# Substitutions in a minibinder against a YokE-like PH domain-containing protein

The target is a YokE-like PH domain-containing protein from Bacillales.

Target sequence: MLFITKKSLESLAESHREPDMLLCYATPQGFSAITNRAILLINDNHMIVLFLNLFSTKIVHKLIFDLAEIQDQKYATKDPLTVLWSFNLKRQTWKFRIPNKILTLGSIQREFLMFVKQNIL

Starting binder sequence: SKEAKLIAYSIAQFYLDFVPDDDDSDDRRAAIDFIQKLLDNDDEEEDEKLVAKFFKEVLKSPKLRAIAILVLTEVAKNQ

In silico complex, binder last:
Amino acid sequence: MLFITKKSLESLAESHREPDMLLCYATPQGFSAITNRAILLINDNHMIVLFLNLFSTKIVHKLIFDLAEIQDQKYATKDPLTVLWSFNLKRQTWKFRIPNKILTLGSIQREFLMFVKQNIL
Amino acid sequence: SKEAKLIAYSIAQFYLDFVPDDDDSDDRRAAIDFIQKLLDNDDEEEDEKLVAKFFKEVLKSPKLRAIAILVLTEVAKNQ
Repeated sequence: MLFITKKSLESLAESHREPDMLLCYATPQGFSAITNRAILLINDNHMIVLFLNLFSTKIVHKLIFDLAEIQDQKYATKDPLTVLWSFNLKRQTWKFRIPNKILTLGSIQREFLMFVKQNIL
Repeated sequence: SKEAKLIAYSIAQFYLDFVPDDDDSDDRRAAIDFIQKLLDNDDEEEDEKLVAKFFKEVLKSPKLRAIAILVLTEVAKNQ
């Protein structure tokens, strides 16, 4: 977490973030070849996944998901620190582990998860 | 110290970011317990106790020691 702060994530995401998007830190699951760390950006229309390098200093890959196309959402809490959110899109299951709170990120994780629960699920 | 807290937190969070969701190890439980307690309080004295306890767990664990080496190496390079 020395390398993950609200300012650093916002700076990394700045050129990709649309004005109405919420931001959070996540660990996408099942991407053995890409990376375990990402920034998620979301609004009502789509979600952007910005995959980060090991120490979260640069973006190494980008995906864009049309939220109107997602199916079969699951939203689960298996431990007290994280939410596991998954859905099907284009014949693939996409799975994201999203921490409820990260020491250096203030309220952004909670705000992101509230948006998903209220507007996307 | 504040630096020690951030290093310990980074070790625990890095471990949790890379273990499978179905991992049921003592290391995972120690990392979750540490982070949960650290995030639930705002007392510097309690933070220092939590950090010291977690570093004892790191010293006992080959996996946590390996992660600690990665984190400390990156700190030495960049900060």

All structures and outcomes described here are computed predictions, not measurements.

## Trial 1: Q13R/V19T

Q13R/V19T is predicted to be advantageous and becomes the incumbent, the best design so far. In binder helix 1, Gln13 has no steady contact, whereas the longer Arg13 packs against target Pro99. In the following loop, Thr19 keeps the backbone hydrogen bond that Val19 makes to target Arg97. The added packing may explain the gain, but neither substitution is tested alone.

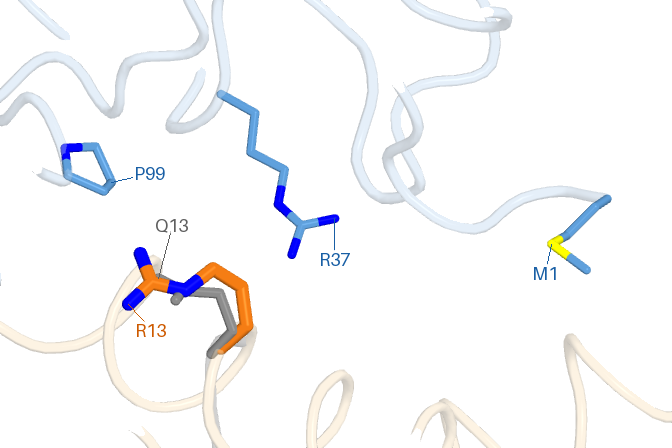
Q13R near target Met1, Arg37 and Pro99, with the old side chain gray, the new one orange and target residues blue. Throughout, dashed lines are the polar contacts of just the one model drawn; the text counts only contacts that most of the models share.

## Trial 2: F14H/E74D

With F14H/E74D, predicted affinity decreases. Phe14 in helix 1 rests on target Leu54 and Phe55; His14 instead touches target Leu2 and hydrogen-bonds to Arg37. In helix 4, Asp74 gains a hydrogen bond to the target's Leu2 backbone but loses Glu74's contact with Phe55. The new polar contacts apparently cannot replace the hydrophobic packing, and the incumbent stays.

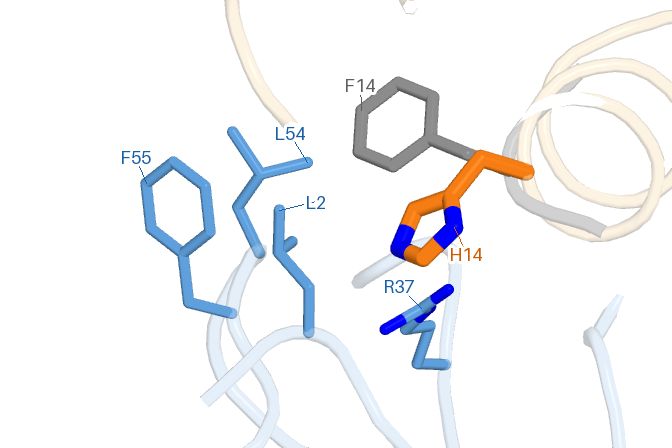
F14H with target Leu2, Arg37, Leu54 and Phe55.

## Trial 3: R13K/D21E

R13K/D21E is predicted to diminish binding and is not kept. Lys13 leaves target Pro99 for Tyr25 and Ile102, bringing its positive charge near target Arg37, while binder Asp17 stops packing on Tyr25. In the loop, Glu21 preserves Asp21's salt bridge to target Arg97 and also touches Lys78. Repulsion at Lys13 is a plausible cause, though not an isolated one.

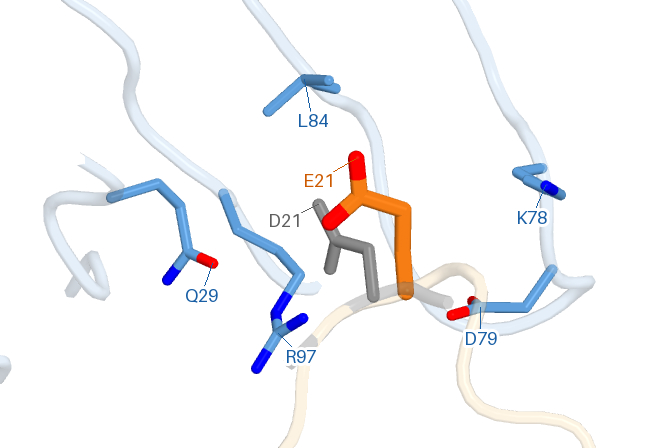
D21E with target Gln29, Lys78, Asp79, Leu84 and Arg97.

## Trial 4: F18K/R28K

Predicted affinity falls with F18K/R28K, so the incumbent stands. Phe18 in helix 1 packs against target Asn36, Arg37 and Leu54, whereas Lys18 only grazes Asn36 and Arg97. In helix 2, Lys28 fails to sustain Arg28's salt bridge to target Asp79, despite having the same charge. Either loss could matter.

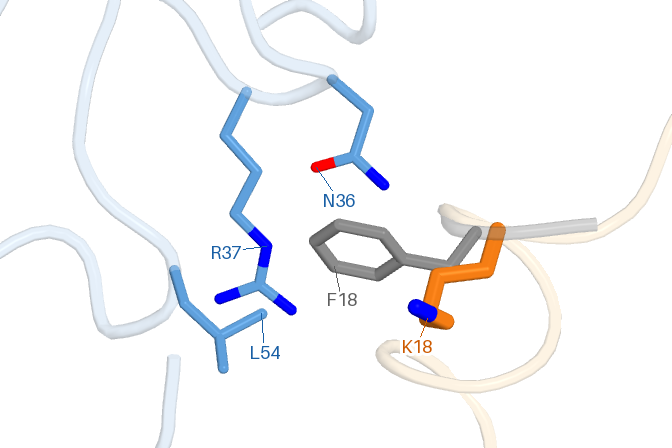
F18K with target Asn36, Arg37 and Leu54.

## Trial 5: I35V/L39Y

The helix 2 pair I35V/L39Y is predicted to be tolerated, leaving the incumbent in place. Val35 touches target Leu81 as Ile35 does. Tyr39 retains Leu39's packing on target Lys101 and Leu103, reaches Leu81 and hydrogen-bonds to the Lys101 backbone. There seems to be room for a ring here, although the extra contacts bring no net gain.

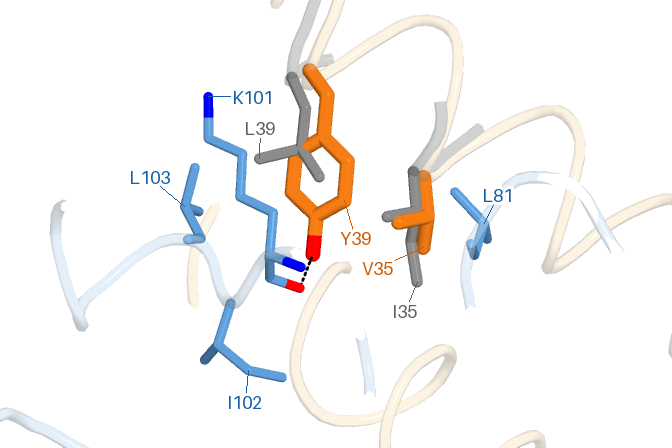
L39Y and I35V with target Leu81, Lys101, Ile102 and Leu103.

## Trial 6: D17E/I35F

D17E/I35F is predicted to be severely damaging and is discarded. In the incumbent, Asp17 of helix 1 hydrogen-bonds to target Tyr25, packs on Thr27, forms a salt bridge with Arg37 and bonds through its backbone to Arg97. Binder Ile35 lies against target Leu81. Both replacements are larger and might crowd these sites, but the variant yields no reliable bound structure to examine.

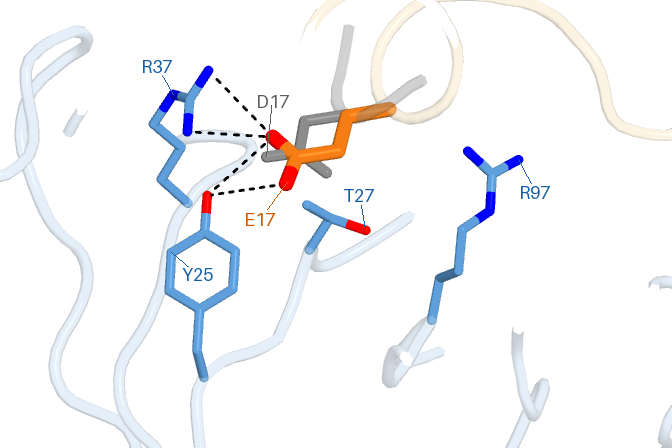
D17E with target Tyr25, Thr27, Arg37 and Arg97.

## Trial 7: L16F/E74L

L16F/E74L lowers predicted affinity and is set aside. In helix 1, Phe16 keeps Leu16's backbone hydrogen bond to target Arg97 and adds packing on Asp79, Leu81 and Thr82. Binder Leu74 holds target Phe55 but loses Leu2. Elsewhere, the salt bridge from binder Asp17 to target Arg37 disappears, as does Phe14's contact with target Phe55, suggesting that the added bulk displaces more useful interactions.

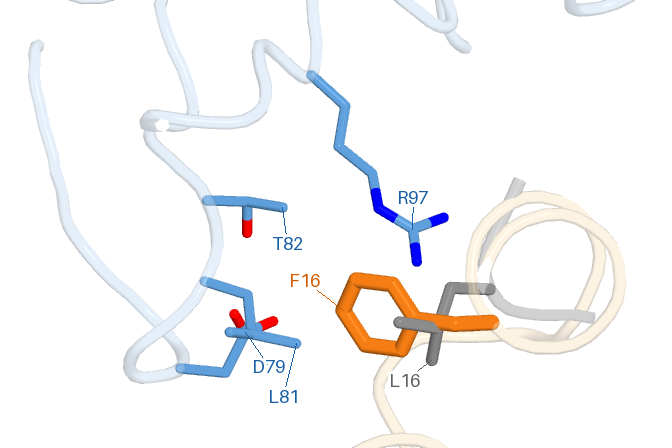
L16F with target Asp79, Leu81, Thr82 and Arg97.

## Trial 8: Y9L

Predicted affinity drops sharply with Y9L alone, and the incumbent is retained. Tyr9 in helix 1 packs on target Ile102 and Leu103 and hydrogen-bonds to the Leu103 backbone. Leucine is hydrophobic but has neither the ring nor the hydroxyl, and no dependable binding arrangement emerges. Tyrosine probably anchors the binder to this target loop.

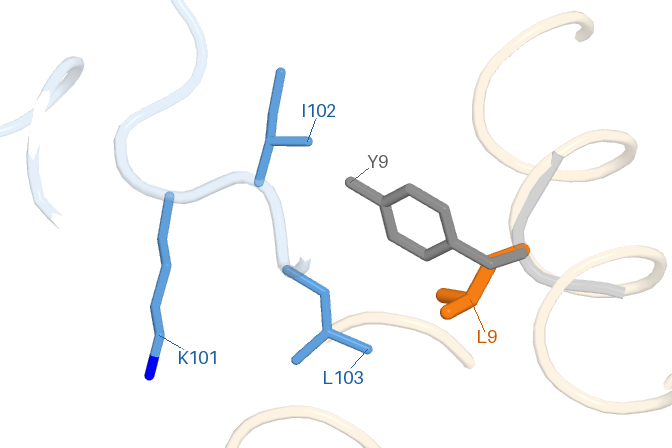
Y9L with target Lys101, Ile102 and Leu103.

## Trial 9: D17Y/Q36Y

D17Y/Q36Y is predicted to diminish binding greatly and is dropped. Tyr17 puts a large neutral ring where Asp17 pairs with target Arg37, while Tyr36 replaces a helix 2 glutamine lying against target Pro80 and Leu81. The complex cannot be modelled with confidence. Disruption of Asp17's polar network is a likely cause, but Tyr36 may contribute.

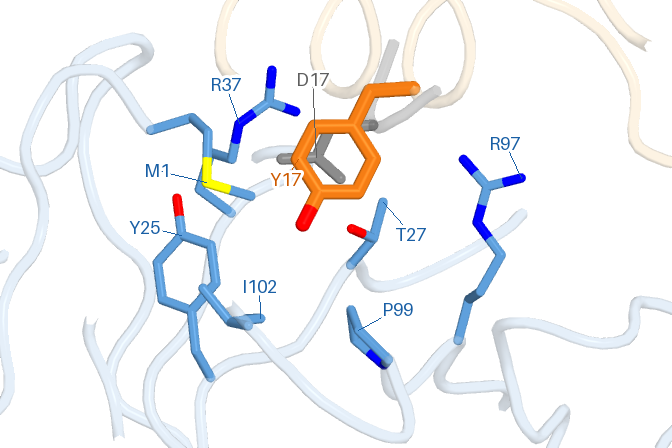
D17Y with target Met1, Tyr25, Thr27, Arg37, Arg97, Pro99 and Ile102.

## Trial 10: I32L

I32L leaves predicted affinity essentially unchanged, and the incumbent remains. Ile32 in helix 2 packs on target Asp79, Pro80 and Leu81, whereas Leu32 merely brushes Leu81. Binder Gln36 also loses target Pro80. Close packing on this loop therefore seems to contribute little.

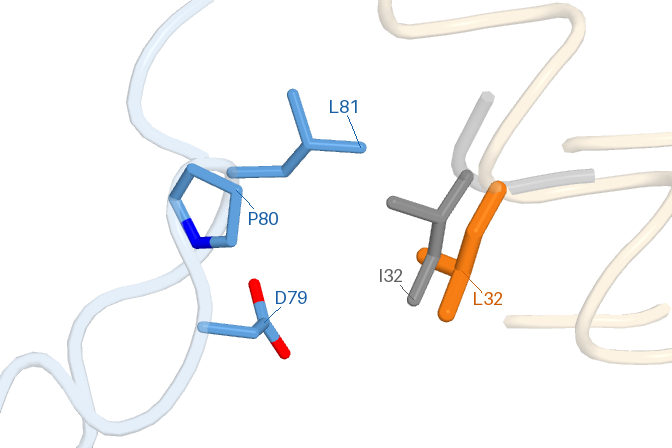
I32L with target Asp79, Pro80 and Leu81.

## Trial 11: E74A

E74A is predicted to be tolerated but does not replace the incumbent. Like Glu74, Ala74 touches target Leu2 and Phe55, although binder Phe14 loses its Phe55 contact. The carboxylate appears dispensable. This casts suspicion on F14H and L16F in trials 2 and 7, though aspartate and leucine at position 74 could carry costs of their own.

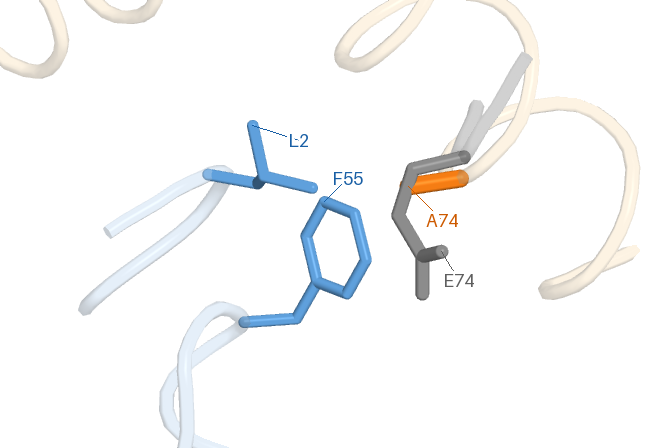
E74A with target Leu2 and Phe55.

## Trial 12: F18W/L39A

A large decrease in predicted affinity follows F18W/L39A, which is not adopted. Trp18 keeps Phe18's contacts with target Asn36 and Leu54 but loses Arg37. Ala39 still touches target Lys101 but no longer reaches Leu103, and binder Phe14 loses target Phe55. An oversized ring, a gap beside Leu103, or both could be responsible.

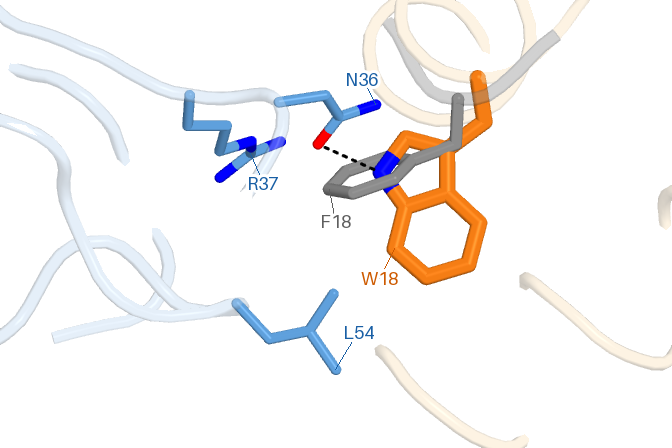
F18W with target Asn36, Arg37 and Leu54.

## Trial 13: R28E

The charge reversal R28E is predicted to be damaging, so Arg28 stays. The arginine forms a salt bridge with target Asp79, despite lying near the like-charged Arg97; Glu28 makes no lasting contact with either. Lysine also loses this bridge in trial 4, suggesting that arginine's reach and guanidinium group matter alongside its charge.

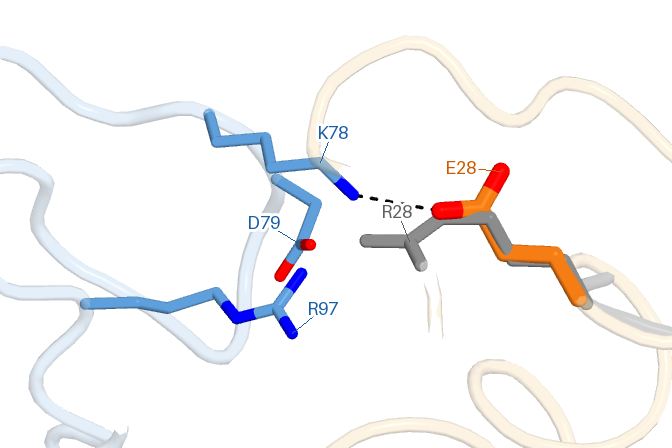
R28E with target Lys78, Asp79 and Arg97.

## Trial 14: S10N/V75I

S10N/V75I is predicted to boost binding and becomes the new incumbent. In helix 1, Ser10 only skims target Phe3, whereas Asn10 hydrogen-bonds to the backbone of Met1 and Phe3 and packs on Leu2 and Phe3. In helix 4, Ile75 reaches target Phe3, where Val75 has no steady contact.

Binder Leu6 now packs on target Met1 and Leu2, and Tyr9 on Leu2, although Arg13 leaves target Pro99. Together, the substitutions appear to secure the target's N-terminus.

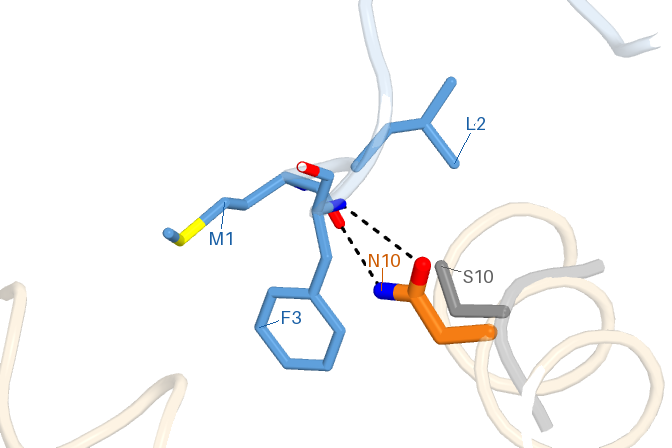
S10N with target Met1, Leu2 and Phe3.

## Trial 15: D17E/Q36H

Predicted affinity decreases with D17E/Q36H, and neither substitution is kept. Glu17 preserves Asp17's contacts with target Tyr25, Thr27 and Arg37 but loses the backbone hydrogen bond to Arg97. His36 packs on target Pro80 and Leu81 much as Gln36 does. Binder Asn10, Phe14 and Phe18 lose target Leu2, Leu54 and Asn36, respectively, so the longer acid may shift helix 1. The milder outcome than in trial 6 hints that Phe35 adds to the damage there, although the incumbents differ.

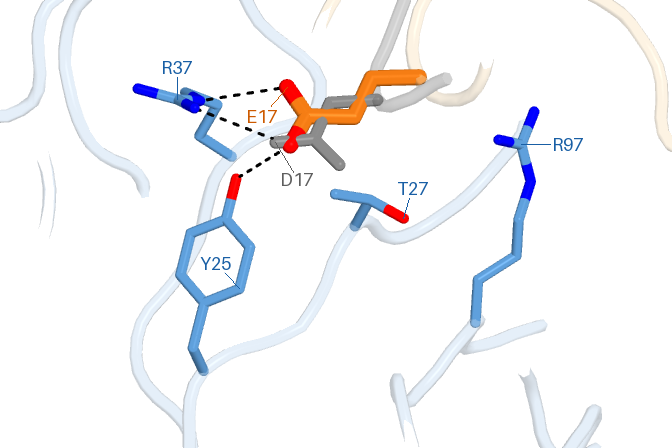
D17E with target Tyr25, Thr27, Arg37 and Arg97.

## Trial 16: F14L/L16I

F14L/L16I is predicted to be strongly damaging and is discarded. Leu14 makes only glancing contact with target Leu54 and Phe55, which Phe14 packs against, while Ile16 keeps the backbone bond to target Arg97. At the target's N-terminus, binder Leu6 and Asn10 lose their packing and hydrogen bond to Met1, respectively, and Tyr9 loses Leu2. As with histidine, removing the phenyl ring may unseat helix 1, though the β-branched Ile16 could also strain it.

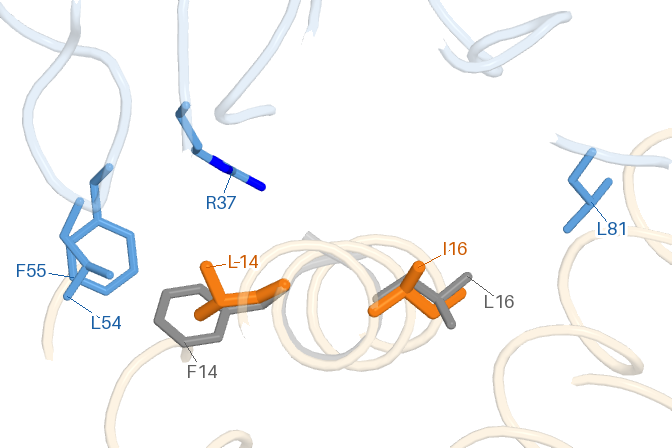
F14L and L16I with target Arg37, Leu54, Phe55 and Leu81.

## Trial 17: N10L

N10L reduces predicted affinity substantially, so Asn10 remains. Leu10 still touches target Phe3, but its side chain cannot hydrogen-bond to the Met1 and Phe3 backbone. Binder Leu6 slips from target Met1 and Leu2 to Phe3, and Tyr9 loses Leu2. Since leucine and asparagine are similar in size, the polar amide is probably what organizes this segment.

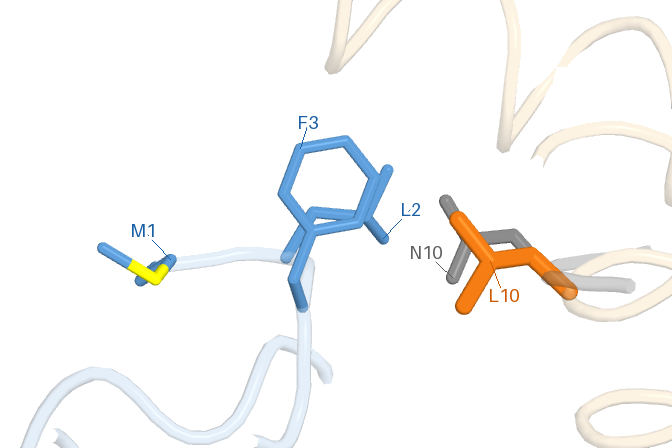
N10L with target Met1, Leu2 and Phe3.

## Trial 18: I32A

With I32A, predicted affinity increases, and the variant becomes the incumbent. Ile32 packs on target Leu81, which Ala32 hardly reaches. Binder Ile35 also loses target Leu81, and Gln36 loses Pro80. The contacts do not explain the gain; alanine's high helix propensity or relief of crowding might.

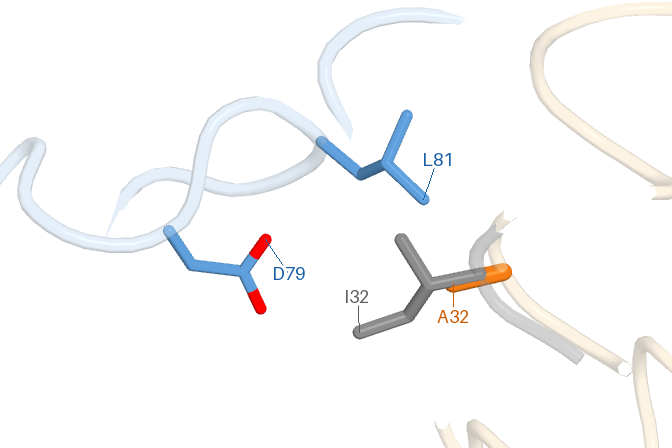
I32A with target Asp79 and Leu81.

## Final design

The best design carries S10N/Q13R/V19T/I32A/V75I. Its interface is modelled with confidence, and its predicted binding is far better than that of the starting design.

Final binder sequence: SKEAKLIAYNIARFYLDFTPDDDDSDDRRAAADFIQKLLDNDDEEEDEKLVAKFFKEVLKSPKLRAIAILVLTEIAKNQ

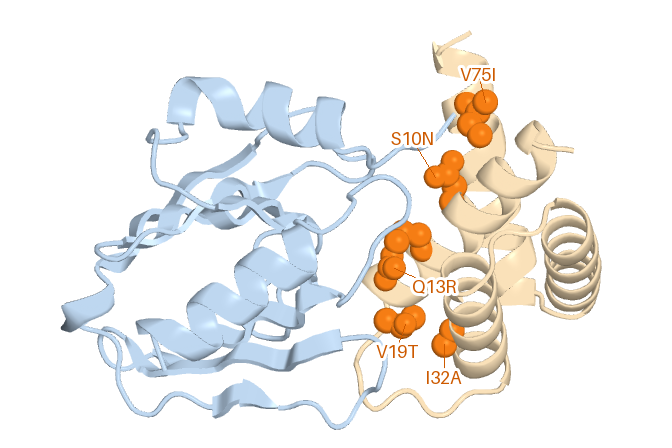
The final complex, with the target pale blue, the binder pale orange and side chains that differ from the start as orange spheres.

## What the predictions favor

Binder helix 1 carries most of the interface. The clearest preferences, supported by single substitutions, are for tyrosine at position 9, which packs and hydrogen-bonds at target Leu103, and asparagine at 10, which bonds to the target's N-terminal backbone. Paired substitutions suggest a short acid at 17, facing target Tyr25 and Arg37, and phenylalanines at 14 and 18, covering target Leu54 and its neighbors. Arginine at 13, which finally rests on target Ile4, is favored together with Thr19.

In the loop, the backbone of Thr19 and the acid of Asp21 engage target Arg97. In helix 2, the predictions favor arginine at 28 for target Asp79, a small residue at 32, and probably a side chain at 39 large enough to reach target Leu103. In helix 4, isoleucine at 75 suits target Phe3, while 74 needs no charge.

The predictions argue against leucine at 9 or 10 and an acid at 28. Less certainly, they disfavor replacing either phenylalanine or adding bulk at 16, 17 or 35. Extra contacts appear worthwhile only when they leave the interactions of helix 1 intact.